# Fitting a minibinder to a greasy site with charged edges

How can a small protein cover exposed aromatic and aliphatic side chains while satisfying the acids and amides around them? That is the problem posed by this largely helical site on a group-specific protein from Bacilli.

The target sequence, possibly a single domain: MYKELSSGVKISITRSISTSFESYLASIGWDEERFSMEDFIASWQSYFQQNAAWIEKIPSDVLMSTEFHEEMAQKIDEVIAKILNEEPTAKQVETIEALQKGLDTNYTYDCKAEAAYIEQLLKEKQK

The 64-residue starting binder: MAKKRRRSASERRERREKFLEAMSDREELVLILRVVFEYVASGKGVISTETLRAELEELRALLQ

Here is the predicted structure of the unmutated complex.
């Protein structure tokens, strides 16, 4: 089951979840009213089948087991909660404050990942 | 361009909880993962969102 996977496989799974989650949220503008777990998980499947070798290392009988699905759901919840609870860095806050002053905008953000999205959005507005 | 009011600590906490609630219906997530991983194991390719929703509706009805 998941907890019996190598640490390298577990790290790769975690990275695929976090990368896909941040990409998906950017695609919906970090708008919680637009969030769909179905859309996110489908995008995550697309990501890991194209970009991650870990999927080939899991036996078919494990992939189909209820225990594995429950373990993965727990892992996804943990990764998402960690992302949403991580505070922006002081550097991110300073950078965004300066960009917003120059652009006369006042976008809000709550976590480090959202701050990264807002910073990128503001930098694109400067072009 | 309209100026947005800065969120208070309680407003930020409420938004975070709303995000987490929308994202973490554990029973639904487990069903979604079941459909997706069965697609992977069967070699059916990447599931479309439309097919995923249809499979979930069938699965929920079967489990009721």
């Amino acid at each position: 089951m998941y907890k019996e996977l190598s640490s390298g496989v577990k790290i790769s799974i975690t990275r695929s979840i976090s990368t896909s989650f941040e990409s998906y949220l950017a695609s919906i503008g970090w708008d919680e009213e637009r969030f769909s777990m179905e859309d996110f998980i489908a995008s995550w499947q697309s990501y890991f089948q194209q970009n991650a070798a870990w999927i080939e290392k899991i036996p078919s009988d494990v992939l189909m087991s209820t225990e594995f699905h429950e373990e993965m759901a727990q892992k996804i919840d943990e990764v998402i909660a960690k992302i949403l609870n991580e505070e922006p860095t002081a550097k991110q806050v300073e950078t965004i404050e300066a960009l917003q002053k120059g652009l006369d905008t006042n976008y809000t953000y709550d976590c480090k990942a959202e701050a990264a999205y807002i910073e990128q959005l503001l930098k694109e507005k400067q072009k | 361009m309209a100026k947005k009011r800065r969120r208070s600590a309680s407003e930020r906490r409420e938004r975070r909880e709303k995000f987490l609630e929308a994202m973490s219906d554990r029973e639904e997530l487990v069903l979604i993962l079941r459909v997706v991983f069965e697609y992977v194991a069967s070699g059916k390719g990447v599931i479309s969102t439309e097919t995923l929703r249809a499979e979930l509706e069938e699965l929920r009805a079967l489990l009721q």

All structures and outcomes here are computed, so even a believable effect on binding remains an unmeasured prediction. Each mutant is made from, and compared with, the best design so far, called the incumbent. Replacements are always in the binder, and their contact partners are always target residues.

## p.Lys3Asn and p.Lys4Tyr

What follows from replacing these lysines in the binder's opening loop, neither of which holds a lasting contact? The mutant ranks about level, and the incumbent stays. Tyr4 reaches the target's Thr105 to no evident benefit, while Asn3 remains unengaged.

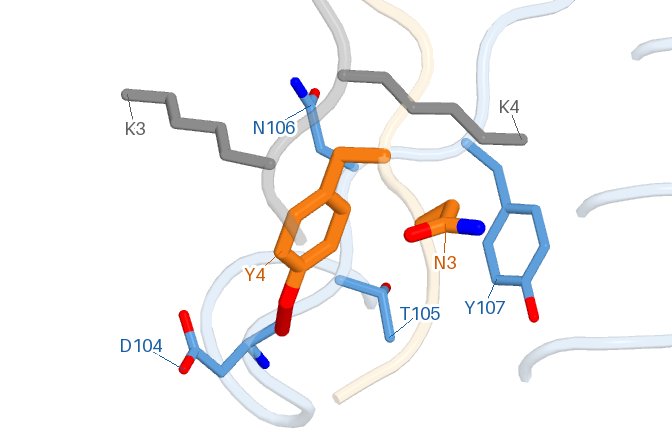
p.Lys3Asn and p.Lys4Tyr with target Asp104, Thr105, Asn106 and Tyr107, old side chains in gray, new ones in orange and target residues in blue. The close-ups each come from a single predicted structure, whose polar contacts are dashed; the text goes by what most predictions agree on, which may be fewer bonds.

## p.Lys4Arg and p.Val46Ile

Binder Lys4 is free, while loop residue Val46 rests against the target's Gln45, Ser46 and Gln49. Does enlarging both matter? Predicted affinity is essentially unchanged, so neither replacement is kept. Arg4 finds no partner. Ile46 adds Gln50, but extra carbon against a polar surface probably buys little.

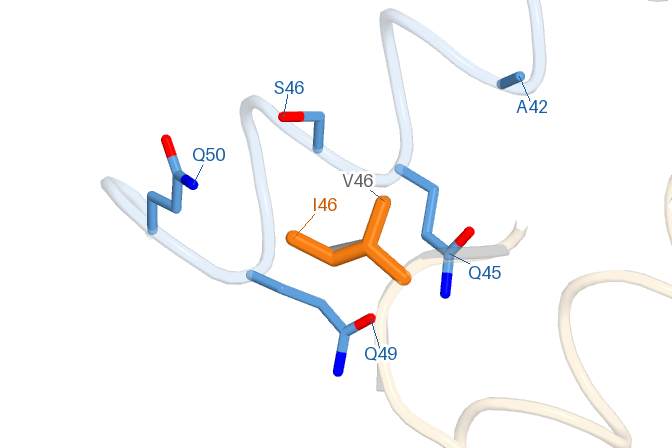
p.Val46Ile beside target Gln45, Ser46, Gln49 and Gln50.

## p.Arg5Ala and p.Phe37Asp

Binder Arg5 only grazes Thr108, whereas Phe37, in the second helix, sits among the target's Trp44, Phe48, Leu63, Phe68, His69 and Met72. How do alanine and aspartate fare? The predicted effect is negative, and both are dropped. Ala5 still skims Thr108. Asp37 hydrogen-bonds to His69 and touches Leu63 but loses the rest, suggesting that a short, charged group suits this oily pocket poorly.

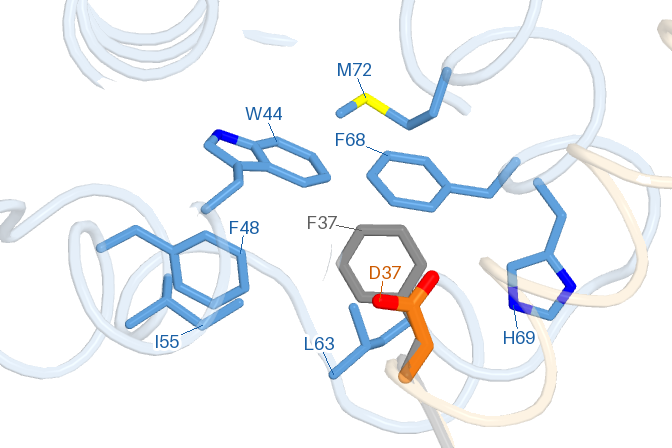
p.Phe37Asp among target Trp44, Phe48, Leu63, Phe68, His69 and Met72.

## p.Leu33Lys and p.Val40Leu

In the same helix, Leu33 meets the target's Ile41, Met72, Ala73 and Ile76, and Val40 meets Gln45, Phe48 and Ile55. What do longer side chains do here? This mutant ranks worse and is discarded. The binder adopts a different pose, with Lys33 against His69 and Leu40 against Leu63 and Met64. The cost of burying a charge may drive the shift, though crowding at 40 could contribute.

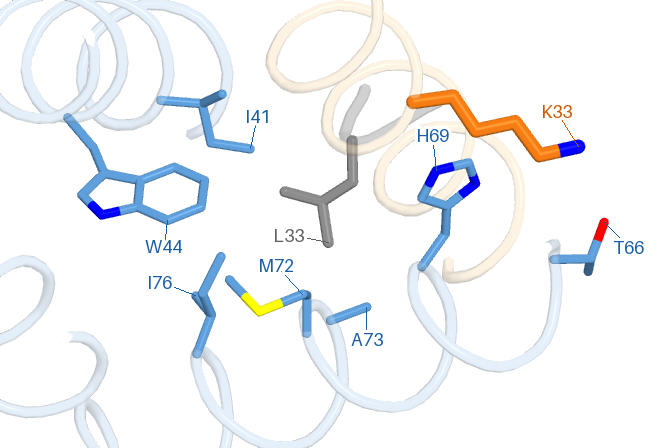
p.Leu33Lys with target Ile41, His69, Met72, Ala73 and Ile76.

## p.Phe37Lys and p.Thr49Pro

Binder Phe37 occupies the aromatic pocket, and Thr49, in the third helix, hydrogen-bonds to the target's Asp39. What happens with lysine and proline? Predicted affinity decreases sharply, and the incumbent stands. No reliable binding arrangement emerges, so new contacts cannot be read. A charge in the pocket and the loss of the threonine hydroxyl are both plausible causes.

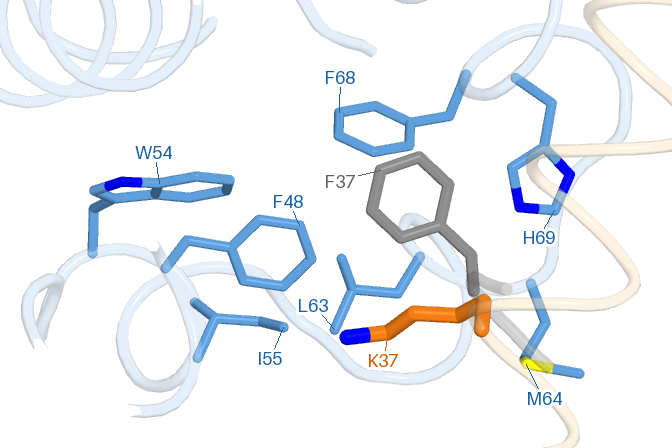
p.Phe37Lys with target Phe48, Trp54, Leu63, Phe68 and His69.

## p.Phe37His and p.Val46His

Can histidine stand in both for pocket residue Phe37 and for Val46, which lies along the target's Gln45, Ser46 and Gln49? The predicted effect is strongly negative, and neither is retained. His37 hydrogen-bonds to His69 and the Leu63 backbone but loses Trp44 and Phe48, while His46 bonds to Gln45. Polar bonds apparently cannot repay the lost nonpolar contact, an inference that fits all three replacements at 37.

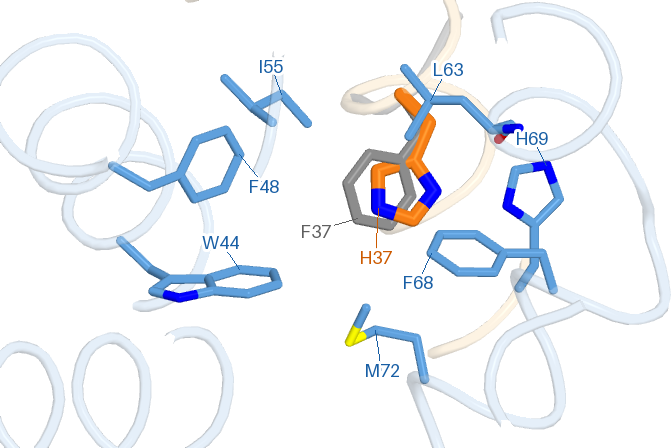
p.Phe37His among target Trp44, Phe48, Leu63, Phe68 and His69.

## p.Met23Phe and p.Ser24Ala

In the first helix, Met23 touches the target's Phe21, Leu25 and Phe35, and Ser24 brushes Met37 and Asp77. What does making both more hydrophobic do? The ranking hardly moves, leaving the incumbent in place. Phe23 lies against Phe35, Met37 and Ile80, and Ala24 disengages. One set of greasy contacts seems simply to be traded for another.

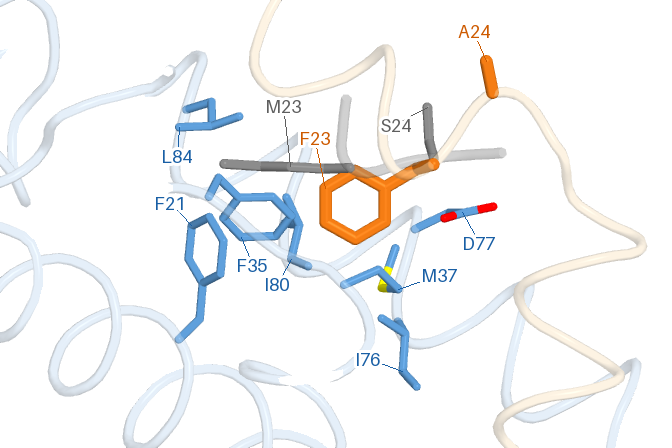
p.Met23Phe and p.Ser24Ala near target Phe21, Phe35, Met37, Asp77 and Ile80.

## p.Lys3Trp and p.Ser24Met

Binder Lys3 has no regular partner, and Ser24 only skirts the target's Met37 and Asp77. What does added bulk achieve? The predicted effect is neutral, and the pair is set aside. Neither new side chain settles on the target, so their hydrophobic surface presumably goes unused.

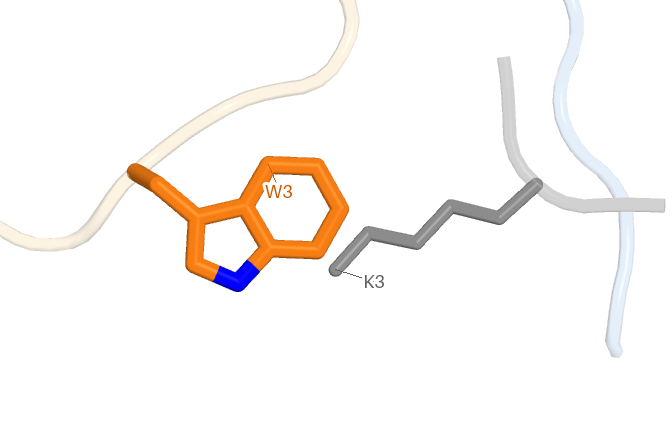
p.Lys3Trp, with the old binder laid onto the new pose and no target residue near enough to draw.

## p.Lys4Tyr and p.Leu29Phe

Binder Lys4 is unengaged, while Leu29, in the second helix, covers the target's Met37, Ile41, Ala73 and Ile76. How do aromatic rings perform? Predicted affinity increases, and this mutant becomes the incumbent. Tyr4 touches Asn106 and makes a backbone hydrogen bond there. Phe29 keeps leucine's partners, perhaps covering them more fully, and binder Phe19 gains Leu25, Phe35 and Leu84. Tyr4 appeared earlier in a neutral mutant, which points toward Phe29 without isolating it.

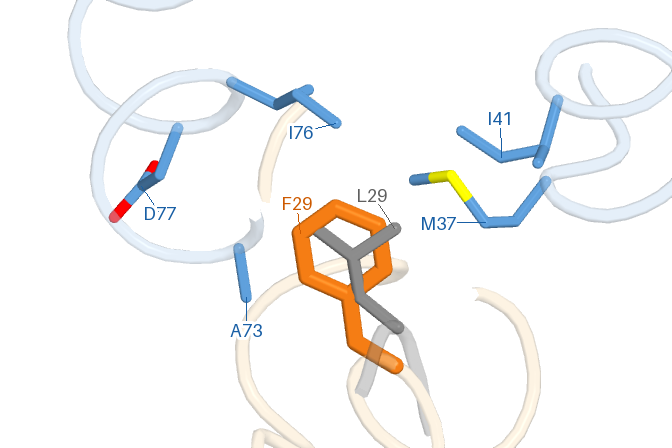
p.Leu29Phe against target Met37, Ile41, Ala73 and Ile76.

## p.Arg12Gln and p.Val46Pro

Binder Arg12 leans on the target's Asp110, and Val46 borders Gln45, Ser46 and Gln49. Do glutamine and proline alter the picture? The mutant ranks much the same and is not adopted. Gln12 retains Asp110, while Pro46 keeps only Ser46, suggesting that neither original side chain is essential.

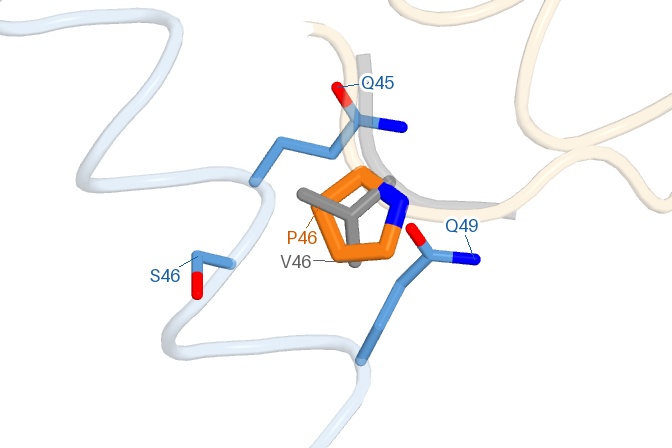
p.Val46Pro beside target Gln45, Ser46 and Gln49.

## p.Ala22Asn and p.Leu33Phe

Binder Ala22 adjoins the target's Phe35 and Met37, and Leu33 faces Ile41, Met72, Ala73 and Ile76. What comes of enlarging both? The mutant ranks far worse and is rejected. Asn22 loses touch with the target. Phe33 adds Trp44 and His69, but binder Val36 loses Ile41 and Phe37 loses Met72. The ring may crowd its neighbours, although polar Asn22 could share the blame.

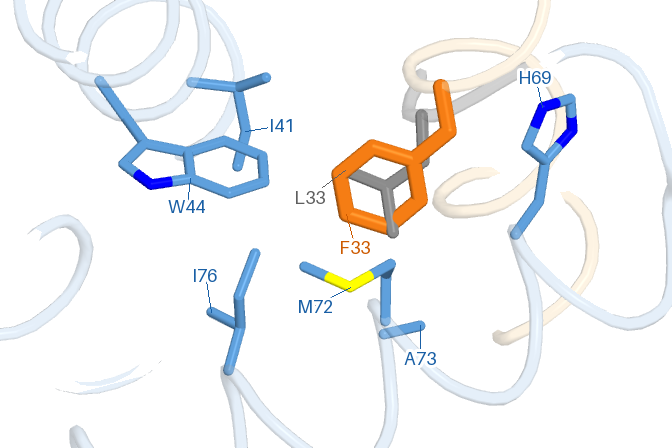
p.Leu33Phe among target Ile41, Trp44, His69, Met72, Ala73 and Ile76.

## p.Arg5Gly and p.Ala41Val

Binder Arg5 glances off Asn106 and Thr108, and Ala41, in the second helix, touches the target's Leu63 and Met64. How do glycine and valine compare? Predicted affinity holds roughly steady, as does the incumbent. Gly5 forms a backbone hydrogen bond with Tyr109, and Val41 adds Ser60. Losses elsewhere, including binder Phe37's contact with Phe48, may cancel these gains.

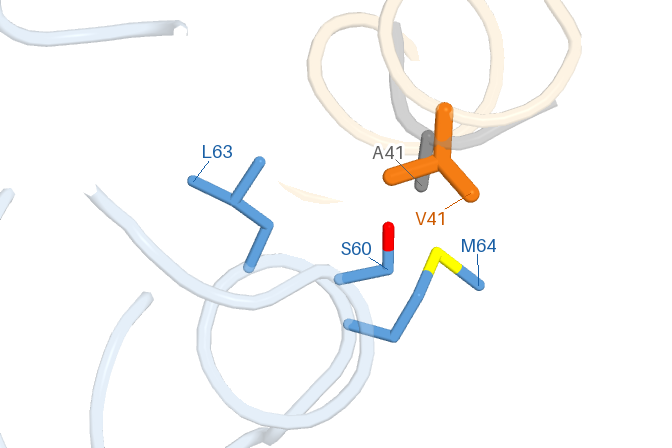
p.Ala41Val beside target Ser60, Leu63 and Met64.

## p.Ile32Phe and p.Arg53Lys

Binder Ile32 contacts the target's Met37, Glu38 and Ile41. Arg53, in the third helix, touches Glu38, hydrogen-bonds to Ser36 and forms a salt bridge with Asp39. What do phenylalanine and lysine bring? Predicted affinity decreases, so both are abandoned. Phe32 finds no new partner, and Lys53 keeps only Glu38. Either the extra bulk or the lost polar bonds could be responsible.

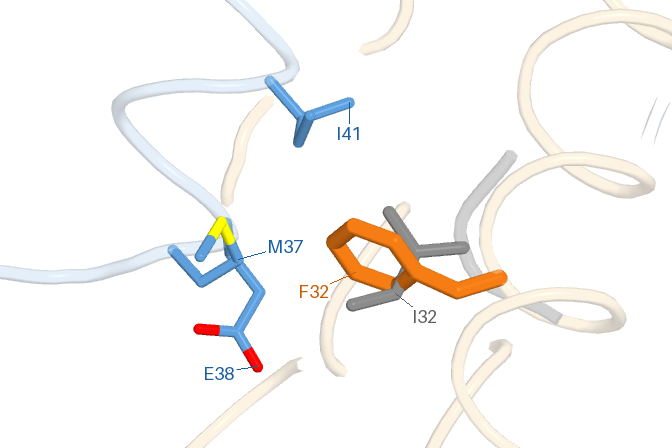
p.Ile32Phe against target Met37, Glu38 and Ile41.

## p.Ala22Tyr and p.Arg53Gln

With binder Ala22 against Phe35 and Met37, and Arg53 bonded to Ser36 and Asp39, what do tyrosine and glutamine change? The predicted effect is negligible, and the incumbent remains. Tyr22 contacts Met37 and Ile80, while Gln53 keeps only Glu38. Either the arginine's bonds are dispensable or the tyrosine compensates for them.

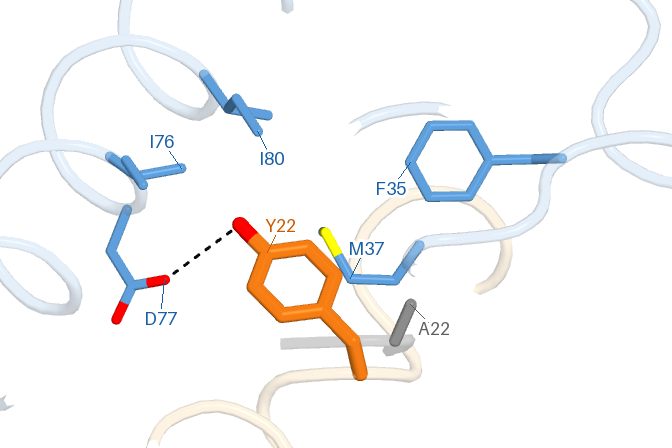
p.Ala22Tyr near target Phe35, Met37 and Ile80.

## p.Arg16Ile and p.Arg53Lys

Binder Arg16, in the first helix, touches the target's Leu84 and hydrogen-bonds to Asn85, while Arg53 links Ser36 and Asp39. What if both arginines go? The result ranks worse and is not carried forward. Ile16 keeps Leu84 but loses Asn85. Lys53 loses Ser36 yet preserves the Asp39 salt bridge, so that bridge cannot explain the decline. Losing Asn85 may matter, though lysine at 53 has now accompanied two declines.

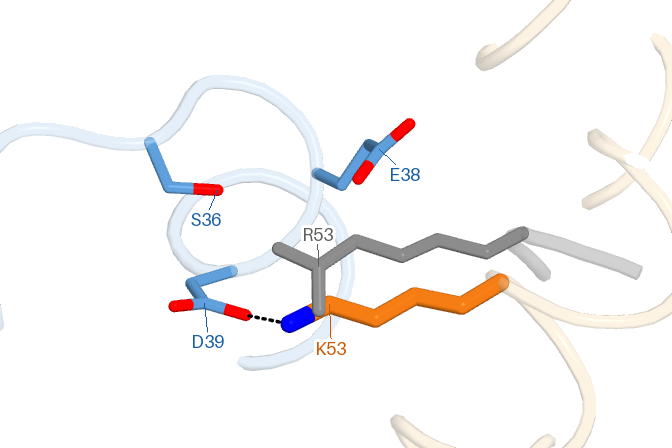
p.Arg53Lys with target Ser36, Glu38 and Asp39.

## p.Arg26Leu and p.Leu52Phe

Binder Arg26, in the second helix, touches the target's Ala73, hydrogen-bonds to Gln74 and pairs with Asp77, while Leu52 rests on Glu38. How do leucine at 26 and phenylalanine at 52 fare? The predicted effect is negative, and the incumbent is retained. Leu26 scarcely reaches Ala73, while Phe52 adds Ile41 and Ala42. The lost polar bonds probably outweigh that gain, but the replacements are not separated.

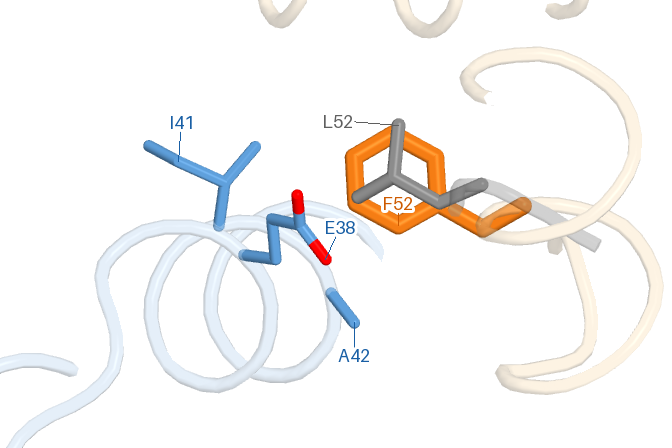
p.Leu52Phe against target Glu38, Ile41 and Ala42.

## p.Leu33Val and p.Val40Thr

Binder Leu33 faces Ile41, Met72, Ala73 and Ile76, and Val40 faces Gln45, Phe48 and Ile55. What follows from trimming one and giving the other a hydroxyl? The mutant ranks better and takes over as incumbent. Val33 touches just His69 and Ala73, while Thr40 hydrogen-bonds to Gln45 and keeps Phe48 and Ile55. Relief of crowding at 33 would fit the results with lysine and phenylalanine, but the new hydrogen bond could equally be responsible.

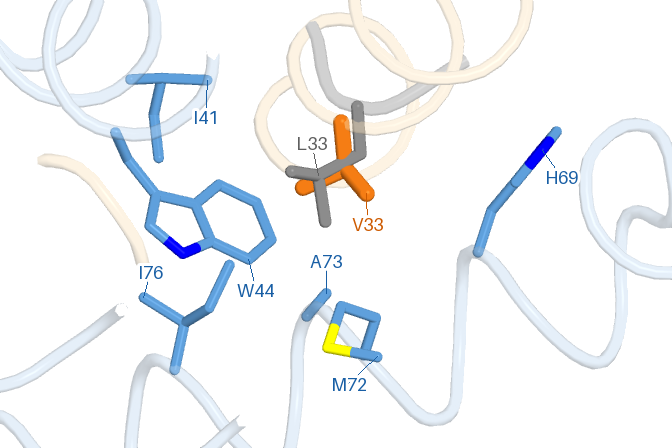
p.Leu33Val with target Ile41, His69, Met72, Ala73 and Ile76.

## The resulting design

The best design overall carries p.Lys4Tyr, p.Leu29Phe, p.Leu33Val and p.Val40Thr. It ranks better than the start, with a confidently predicted interface, although Tyr4 no longer shows a persistent contact.

Its sequence: MAKYRRRSASERRERREKFLEAMSDREEFVLIVRVVFEYTASGKGVISTETLRAELEELRALLQ

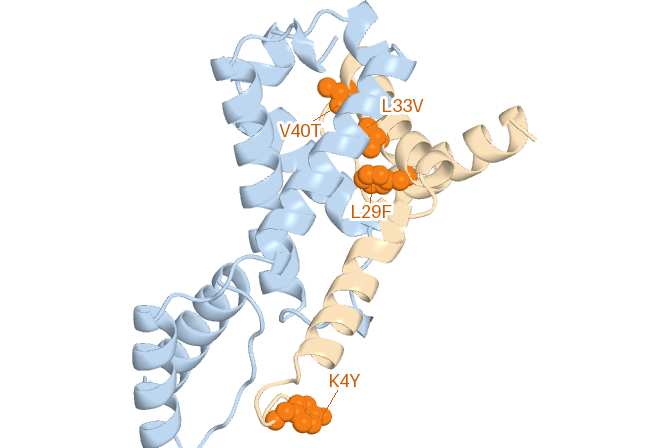
The final complex, with the target pale blue, the binder pale orange and side chains differing from the start as orange spheres.

## What this target wants

The predictions favor a mostly nonpolar face on the binder's second helix: phenylalanine at 37 in the pocket around the target's Trp44, Phe48 and Phe68, phenylalanine at 29 over Met37, Ile41 and Ile76, and compact valine at 33. Threonine at 40 suits the border between greasy Phe48 and polar Gln45. Binder Phe19, Leu20 and Met23 extend the hydrophobic cover.

Around the edge, they favor keeping binder Arg26 by Asp77, Arg16 by Asn85 and Thr49 by Asp39. Binder Arg15 also pairs with Glu32, Asp110 and Glu114, though it is never varied. Positions 3 to 5 and 24 appear tolerant, as does 46 toward nonpolar residues.

Since every replacement comes with a partner, the cautions are inferences. The predictions disfavor charged or polar side chains at 37, charge or bulk at 33, and trading the polar edge contacts at 16 and 26 for plain hydrocarbon.